# Mutating a nanobody against the PqqA binding protein

The target is the PqqA binding protein of Xanthomonas campestris pv. campestris: MSTISRDSCPALRAGVRLQHDRARDQWVLLAPERVVELDDIALVVAQRYDGTQSLAQIAQTLAAEFDADASEIETDVIELTTTLHQKRLLRL

The starting nanobody, numbered sequentially along its chain: EVQLVESGGGVVQPGGSLRLSCAASGFTISRNNLYWYRQAAGIERELIASIFLSGPKYYVDSVKGRFTISRDNSENTMYLQMNSLRAEDTGLYYCAAFNFRSPSDTGFYWGQGTLVTVSS

The predicted pose of the binder on its target:
């Protein structure tokens, strides 16, 4: 697996999708073999995995939206993305 | 056992203030994204405030400027200070924590809720 960096432009792997689980009022990444819960922060990050935005760009956009420090948001985005990649939910 | 317990709810007049507490046991809140949600009767639960792992805070527009989320890592507790309360703030308030680094696919811990009623 490739190492995630601020320059990575991930997308969801084929067969993986964002889904709202209405029974539990919960957003998930739904894959053929697993269902991974997302919190609200992870959801807004995952919505931007389009294969064309770098993690630095995603973090900058979210920092502006949350009126927050971009370097702190970038750290959180990279850690989240690394975790989802390790779970084989992303492609680079 | 992992547990979140809310307290501090009650009945208050419009314009009043309340401070909600959320005490955690069985895990360290400093390693989690932290949230307050509320649910009014007949409505889906809504996010109202959060603290990201790295420290940034978020508030929905309807509470911004009136509510303050905070955490005290030494007491393993987070808080919601609610000022200038309005009738539409009435509802059941839940705290939650999320560990996105968890090797399991389920990362949420939820409290049971504390009731806030704003009425004359």
């Amino acid at each position: 697996m490739s190492t995630i960096s601020r320059d990575s432009c991930p997308a969801l792997r084929a067969g993986v999708r964002l889904q709202h689980d209405r029974a539990r009022d919960q957003w998930v990444l739904l894959a053929p073999e697993r269902v991974v819960e997302l919190d609200d922060i992870a959801l807004v990050v995952a919505q931007r995995y389009d294969g064309t935005q770098s993690l630095a760009q995603i973090a900058q956009t979210l920092a502006a939206e949350f009126d927050a420090d971009a370097s702190e948001i970038e750290t959180d985005v990279i850690e989240l993305t690394t975790t989802l990649h390790q779970k084989r939910l992303l492609r680079l | 056992e992992v547990q979140l317990v809310e307290s501090g709810g009650g009945v208050v007049q419009p314009g009043g203030s309340l401070r909600l507490s959320c005490a955690a046991s069985g895990f360290t809140i400093s390693r989690n994204n932290l949230y307050w949600y509320r649910q009014a009767a007949g409505i889906e639960r809504e996010l109202i405030a959060s603290i990201f792992l790295s420290g940034p805070k978020y508030y929905v527009d309807s509470v911004k400027g009136r509510f303050t989320i905070s955490r005290d890592n030494s007491e393993n507790t987070m808080y919601l200070q609610m000022n200038s309360l309005r009738a539409e703030d009435t509802g059941l308030y839940y705290c939650a924590a999320f560990n996105f680094r968890s090797p399991s696919d389920t990362g949420f811990y939820w409290g049971q809720g504390t009731l806030v009623t704003v009425s004359s």

All structures and binding outcomes here are computed predictions, with no experiment behind them.

1. Q: The binder's F98 rests on target residues E37, L38 and D39, its R101 forms a salt bridge with E79, and its F108 touches Q26 and D39. How does binding shift, if at all, with F98H, R101H and F108E?

A: Predicted binding shifts sharply downward, and no reliable complex emerges. Losing two phenyl rings and adding an acid beside target D39 could both contribute.

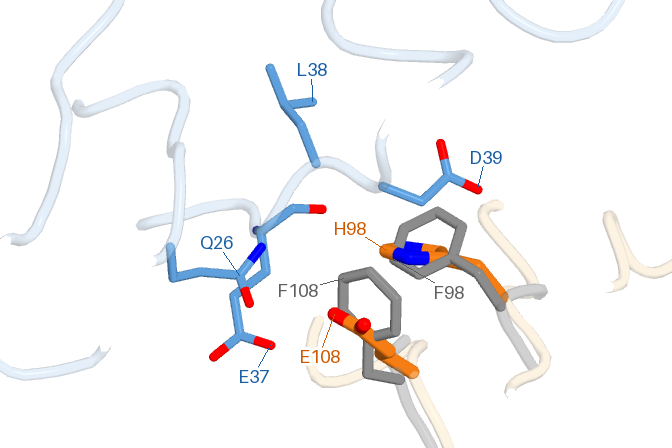
F98H and F108E near target Q26, E37, L38 and D39, with old side chains gray, new ones orange and target residues blue. Only one of the repeated predictions is pictured each time, with dashes for its possible hydrogen bonds; the text goes by what most predictions agree on, which may be fewer bonds.

2. Q: The binder's N33 hydrogen-bonds to target D39 and touches I41, while its F98 covers target E37 through D39. Should N33R with F98H be avoided?

A: Yes, predicted binding drops steeply, leaving the nanobody's position uncertain. Arginine might complement an aspartate, but it may be too long here, and histidine offers less hydrophobic surface than phenylalanine.

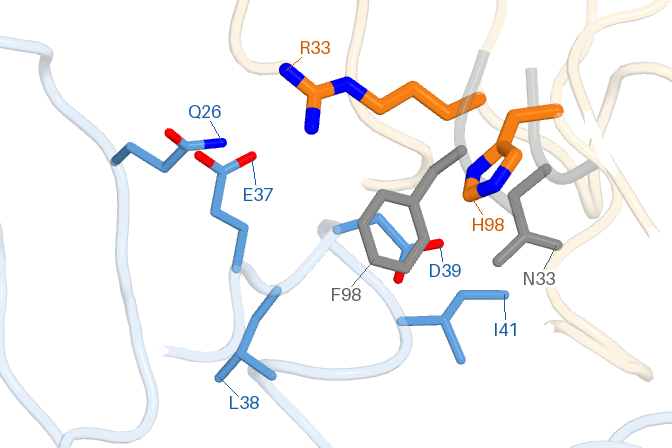
N33R and F98H with target Q26, E37, L38, D39 and I41.

3. Q: The binder's F52 lies against target I41, F66 and I73, and its F98 and F108 both meet target D39. Would the F52K, F98K and F108H variant be a stronger or a weaker candidate?

A: Much weaker, the prediction suggests, with no dependable binding mode. Three hydrophobic rings become charged or polar at once, which probably removes too much packing.

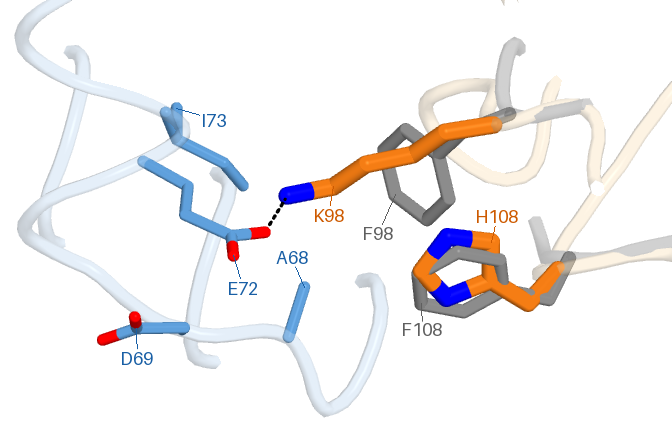
F98K and F108H near target A68, D69, E72 and I73, with the parent overlaid on the variant's pose.

4. Q: The binder's F52 touches target I41, F66 and I73, its F100 touches E79 and L80, and its T106 touches E37. Which way does binding move with F52Y, F100Y and T106R?

A: It moves far downward in the model. Without a trustworthy complex, there are no contacts to show whether the added hydroxyls or the bulky arginine are responsible.

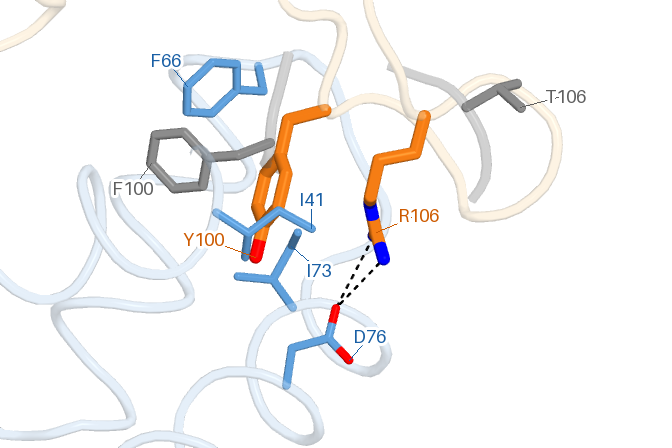
F100Y and T106R near target I41, F66, I73 and D76, with the parent overlaid.

5. Q: The binder's Y58 leans on target F66, and the backbone of its G107 hydrogen-bonds to target E37. Should Y58K with G107N be avoided?

A: No, the pair boosts predicted binding, and this variant becomes the parent sequence. K58 still touches target F66 and adds a salt bridge to E65, while N107 keeps the backbone bond. Elsewhere, binder R31 pairs with target E79, and binder E44 no longer sits close to the like-charged target D25. Better charge matching is a likely reason, though neither mutation is tested alone.

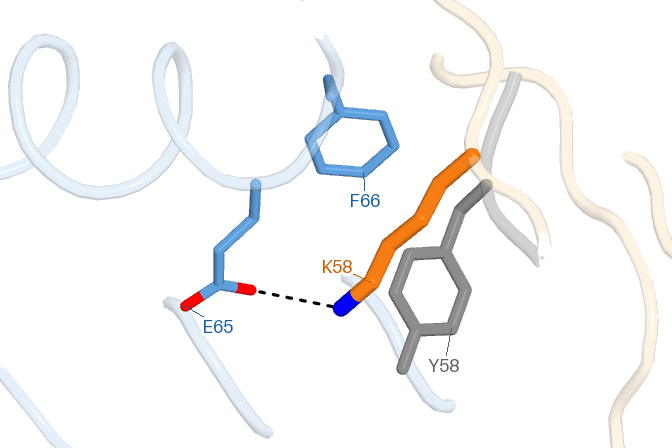
Y58K with target E65 and F66.

6. Q: The binder's S50 only grazes target I41 and F66, while its F108 touches target D39 and bonds to E37 through its backbone. Would S50I with F108Y make a stronger or a weaker candidate?

A: Neither; it is predicted to be about equivalent, so the parent sequence stays. I50 now rests against target I41 and F66, and Y108 keeps the old contacts. Binder P56 and F100 lose some packing, which may cancel the gain.

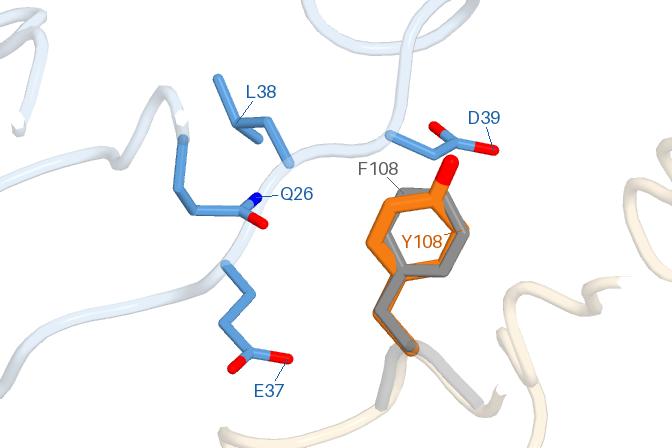
F108Y with target Q26, E37, L38 and D39.

7. Q: The binder's R31 forms salt bridges with target D76 and E79, and its F52 nestles among target I41, F66, I73, D76 and V77. How does binding shift with R31D and F52Y?

A: Predicted binding hardly shifts, and neither mutation is kept. D31 has no lasting target contact, unsurprising for an acid near acids. Y52 retains target I41 and F66 and gains a hydrogen bond to D40, as does binder Y35, perhaps offsetting the lost salt bridges.

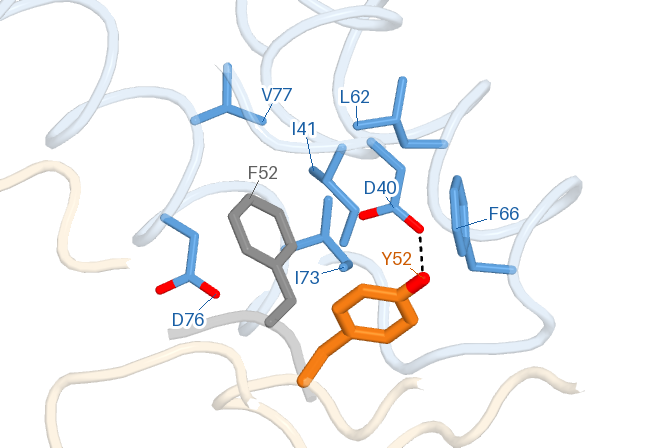
F52Y with target D40, I41, F66, I73, D76 and V77.

8. Q: The binder's P56 touches target F66, A68 and I73, and its F98 covers target E37 through D39. Should P56A with F98N be avoided?

A: Yes, modelled binding falls heavily, and the nanobody has no convincing placement. Both replacements offer less nonpolar surface, and alanine may also loosen CDR2.

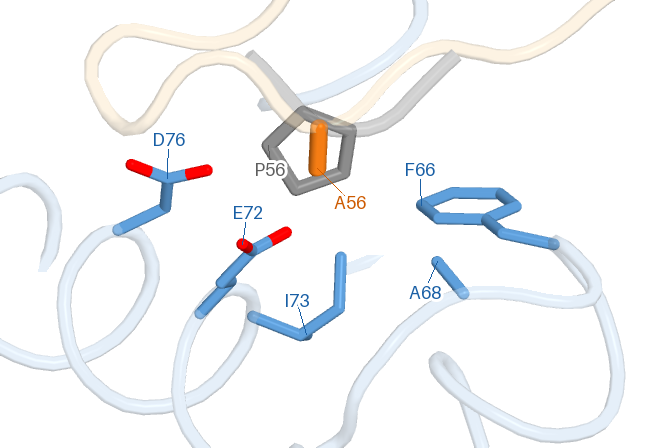
P56A with target F66, A68, E72, I73 and D76.

9. Q: The binder's F52 occupies the patch around target I41, F66 and I73, while its K58 touches F66 and pairs with E65. Would F52Y with K58H be stronger or weaker?

A: Far weaker, by prediction, with no well-defined complex. Y52 is tolerated in variant 7, so suspicion falls on H58, which is shorter than lysine and mostly uncharged, a poorer partner for target E65.

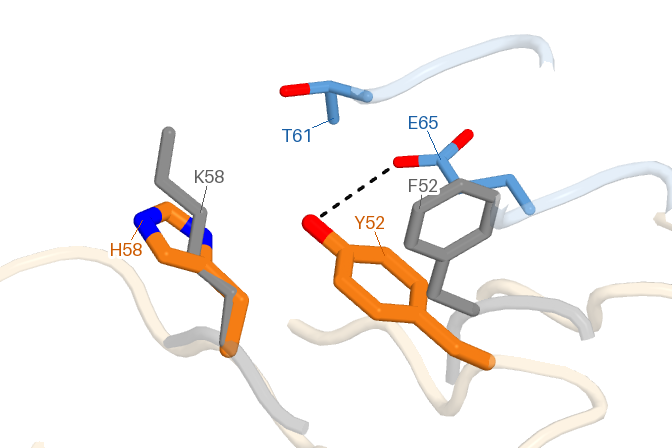
F52Y and K58H near target T61 and E65, with the parent overlaid.

10. Q: The binder's F98 lies over target E37, L38 and D39, and the backbone of its N107 bonds to E37. What happens to binding with F98K and N107H?

A: It is predicted to fall a long way, and the docking becomes uncertain. Despite the nearby acids, lysine may be a poor substitute for a flat ring, although H107 could share the blame.

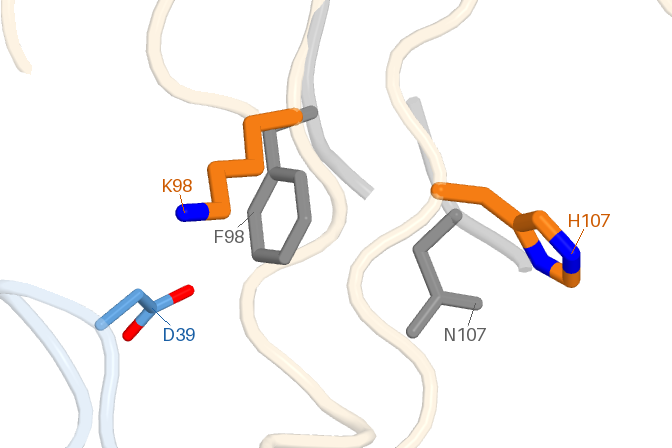
F98K and N107H near target D39, with the parent overlaid.

11. Q: The binder's F52 sits around target I41, F66 and I73, its P56 touches F66, A68 and I73, and its F100 touches E79, L80 and T83. Should F52Y, P56V and F100Y together be avoided?

A: No, they improve predicted binding, and all three join the parent sequence. Y52 hydrogen-bonds to target D40 while touching I41 and F66, and V56 meets target A68 and E72. Y100 rests on target L80 and T83, with a backbone bond to K87. Binder Y35 and L53 gain hydrogen bonds to target D40 and D76, respectively. Adding polar bonds while keeping the rings probably helps. Both tyrosines also appear in variant 4, which casts suspicion on T106R there, though the backgrounds differ.

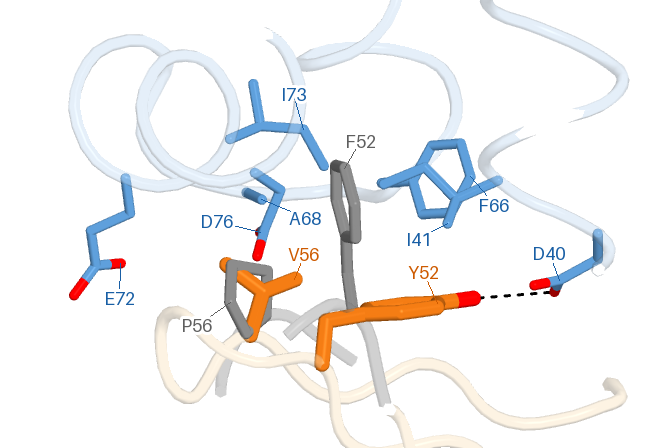
F52Y and P56V with target D40, I41, F66, A68 and E72.

12. Q: The binder's F98 covers target E37 through D39, and its F108 touches target Q26 and D39, with a backbone bond to E37. Would F98Y with F108G be a stronger or a weaker candidate?

A: Much weaker in the model, which finds no credible arrangement. Glycine removes a whole ring and may make CDR3 too flexible, but the hydroxyl at 98 could also interfere.

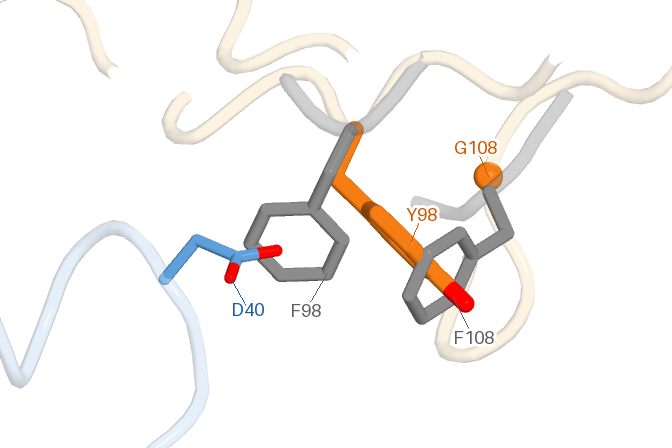
F98Y and F108G near target D40, with the parent overlaid.

13. Q: The binder's P103 just brushes target R34, while its F98 and F108 flank target D39. How does binding shift with F98Y, P103D and F108G?

A: Predicted binding shifts far below the parent's, again without a reliable complex. An aspartate could in principle attract target R34, but it does not rescue the other two mutations.

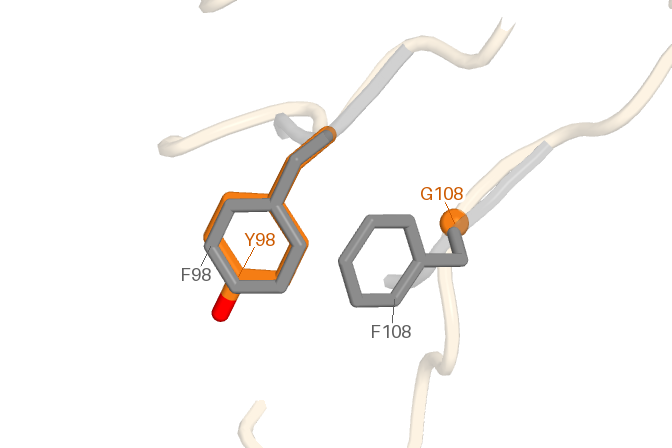
F108G and F98Y, with the parent overlaid and no target residue close enough to draw.

14. Q: The binder's Y52 hydrogen-bonds to target D40 and touches I41 and F66, while its F98 lies on target E37 through D39. Should Y52Q with F98R be avoided?

A: Yes, computed binding drops severely, and no clear binding mode remains. Both new side chains can bond to acids, but flexible polar groups probably cannot replace the packing of two rings.

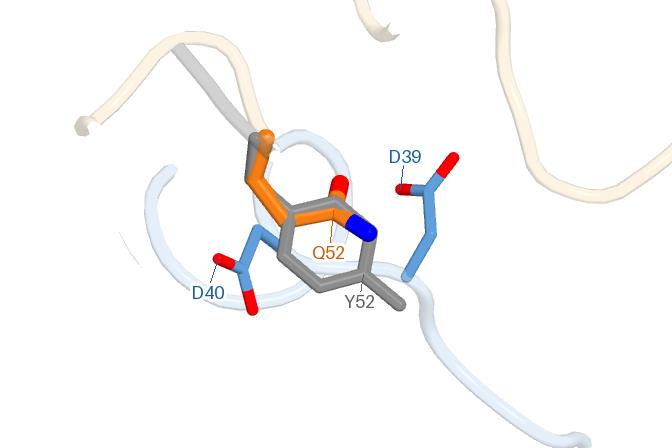
Y52Q near target D39 and D40, with the parent overlaid.

15. Q: The binder's T28 makes no consistent target contact, and its R101 forms a salt bridge with target E79. Would T28S with R101G be stronger or weaker?

A: Stronger, the prediction suggests, and both enter the parent sequence. S28 stays clear of the target, G101 merely skims target T83, and binder K58 regains its salt bridge with target E65. These contacts do not fully explain the gain. Binder R31 also pairs with target E79, so R101 may be dispensable, and glycine may let CDR3 settle more easily.

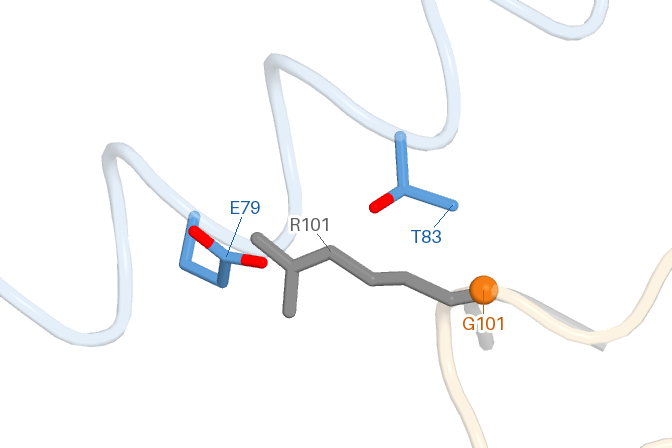
R101G with target E79 and T83.

16. Q: The binder's Y35 touches and hydrogen-bonds to target D39 and D40, its V56 meets A68 and E72, and its K57 grazes F66. Which way does binding move with Y35K, V56A and K57I?

A: Steeply downward, by prediction, even though K35 forms salt bridges with both target aspartates. A56 and I57 make only glancing contact, and binder L53 loses its hold on target D76 and E79. Charge pairing apparently cannot make up for the lost ring and altered CDR2 packing.

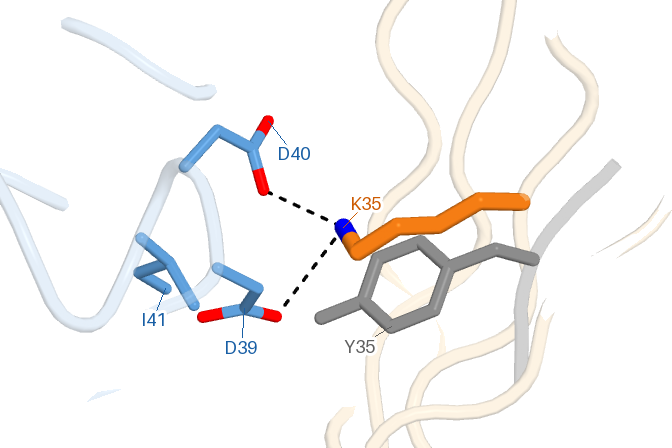
Y35K with target D39, D40 and I41.

17. Q: The binder's Y35 bonds to target D39 and D40, its D105 pairs with target R34 and touches V35, and its T106 brushes E37. Should Y35D, D105W and T106N together be avoided?

A: Yes, predicted binding plunges, with no dependable placement. D35 would probably repel the two target aspartates, and tryptophan cannot keep the salt bridge to target R34.

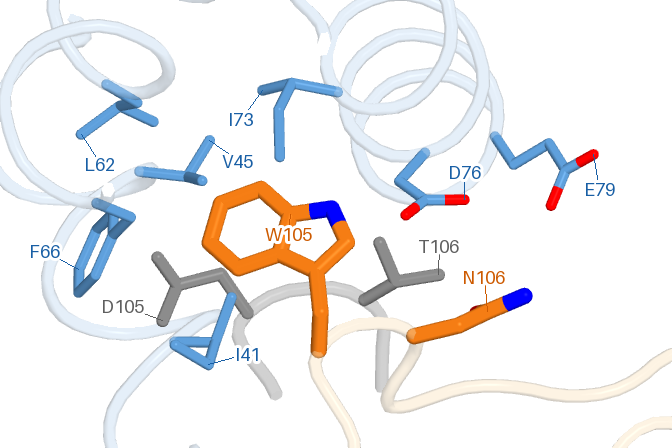
D105W and T106N near target I41, F66, I73, D76 and E79, with the parent overlaid.

18. Q: The binder's V56 rests on target A68 and E72, and its F108 touches target Q26 and D39, with a backbone bond to E37. Would V56L with F108D be a stronger or a weaker candidate?

A: It is expected to be far weaker, and its position on the target is unresolved. Replacing a ring with an acid beside target D39 is a plausible cause, though the larger leucine may also fit poorly.

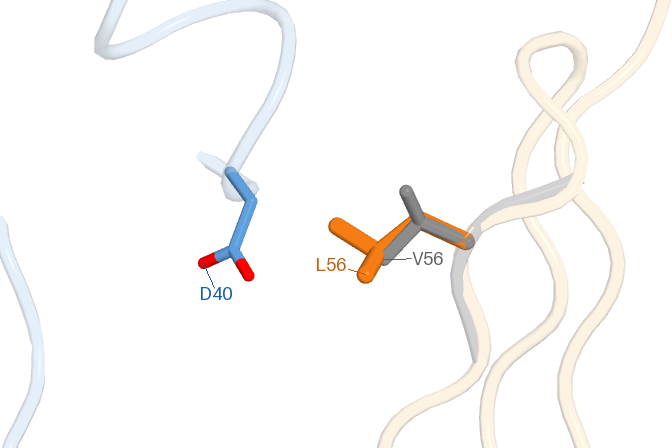
V56L near target D40, with the parent overlaid.

The best design overall is variant 15, which carries T28S, F52Y, P56V, Y58K, F100Y, R101G and G107N and is predicted to bind far better than the start.

Its sequence is: EVQLVESGGGVVQPGGSLRLSCAASGFSISRNNLYWYRQAAGIERELIASIYLSGVKKYVDSVKGRFTISRDNSENTMYLQMNSLRAEDTGLYYCAAFNYGSPSDTNFYWGQGTLVTVSS

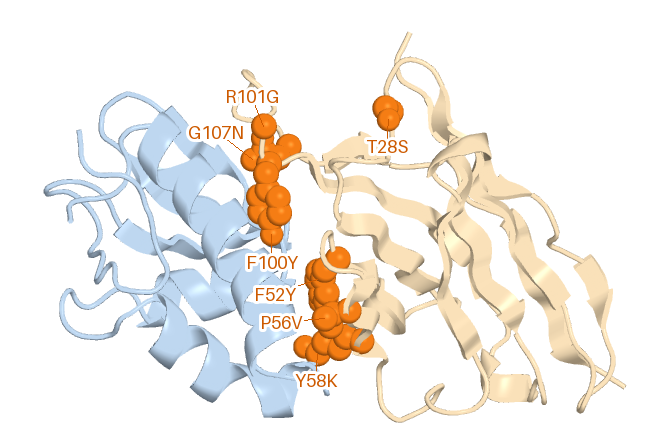
The final complex, with the target pale blue, the binder pale orange and side chains that differ from the start as orange spheres.

Against this acidic surface, the predictions favor aromatic packing supported by well-placed hydrogen bonds. The target stretch from E37 to I41 is central. Binder F98 and F108 lie against it, N33, Y35 and Y52 hydrogen-bond to its aspartates, and the backbone at 107 and 108 holds target E37. Position 98 looks safest as phenylalanine: every variant replacing it fares far worse, although none changes it alone. Positions 52, 100 and 108 can take phenylalanine or tyrosine, depending on the accompanying mutations.

Around that core, the predictions favor Y100 against target L80 and T83, a compact nonpolar residue at 56, and hydrogen bonds from L53 and S54 to target D76. Charges work as specific pairs: binder K58 with target E65, R31 with E79, and D105 with R34. Position 101 can do without its charge.

The predictions argue against acids at binder positions 35 and 108, near target D39, and against trading interface rings for small or flexible side chains. That includes lysine and arginine, however inviting the target's negative charge makes them look.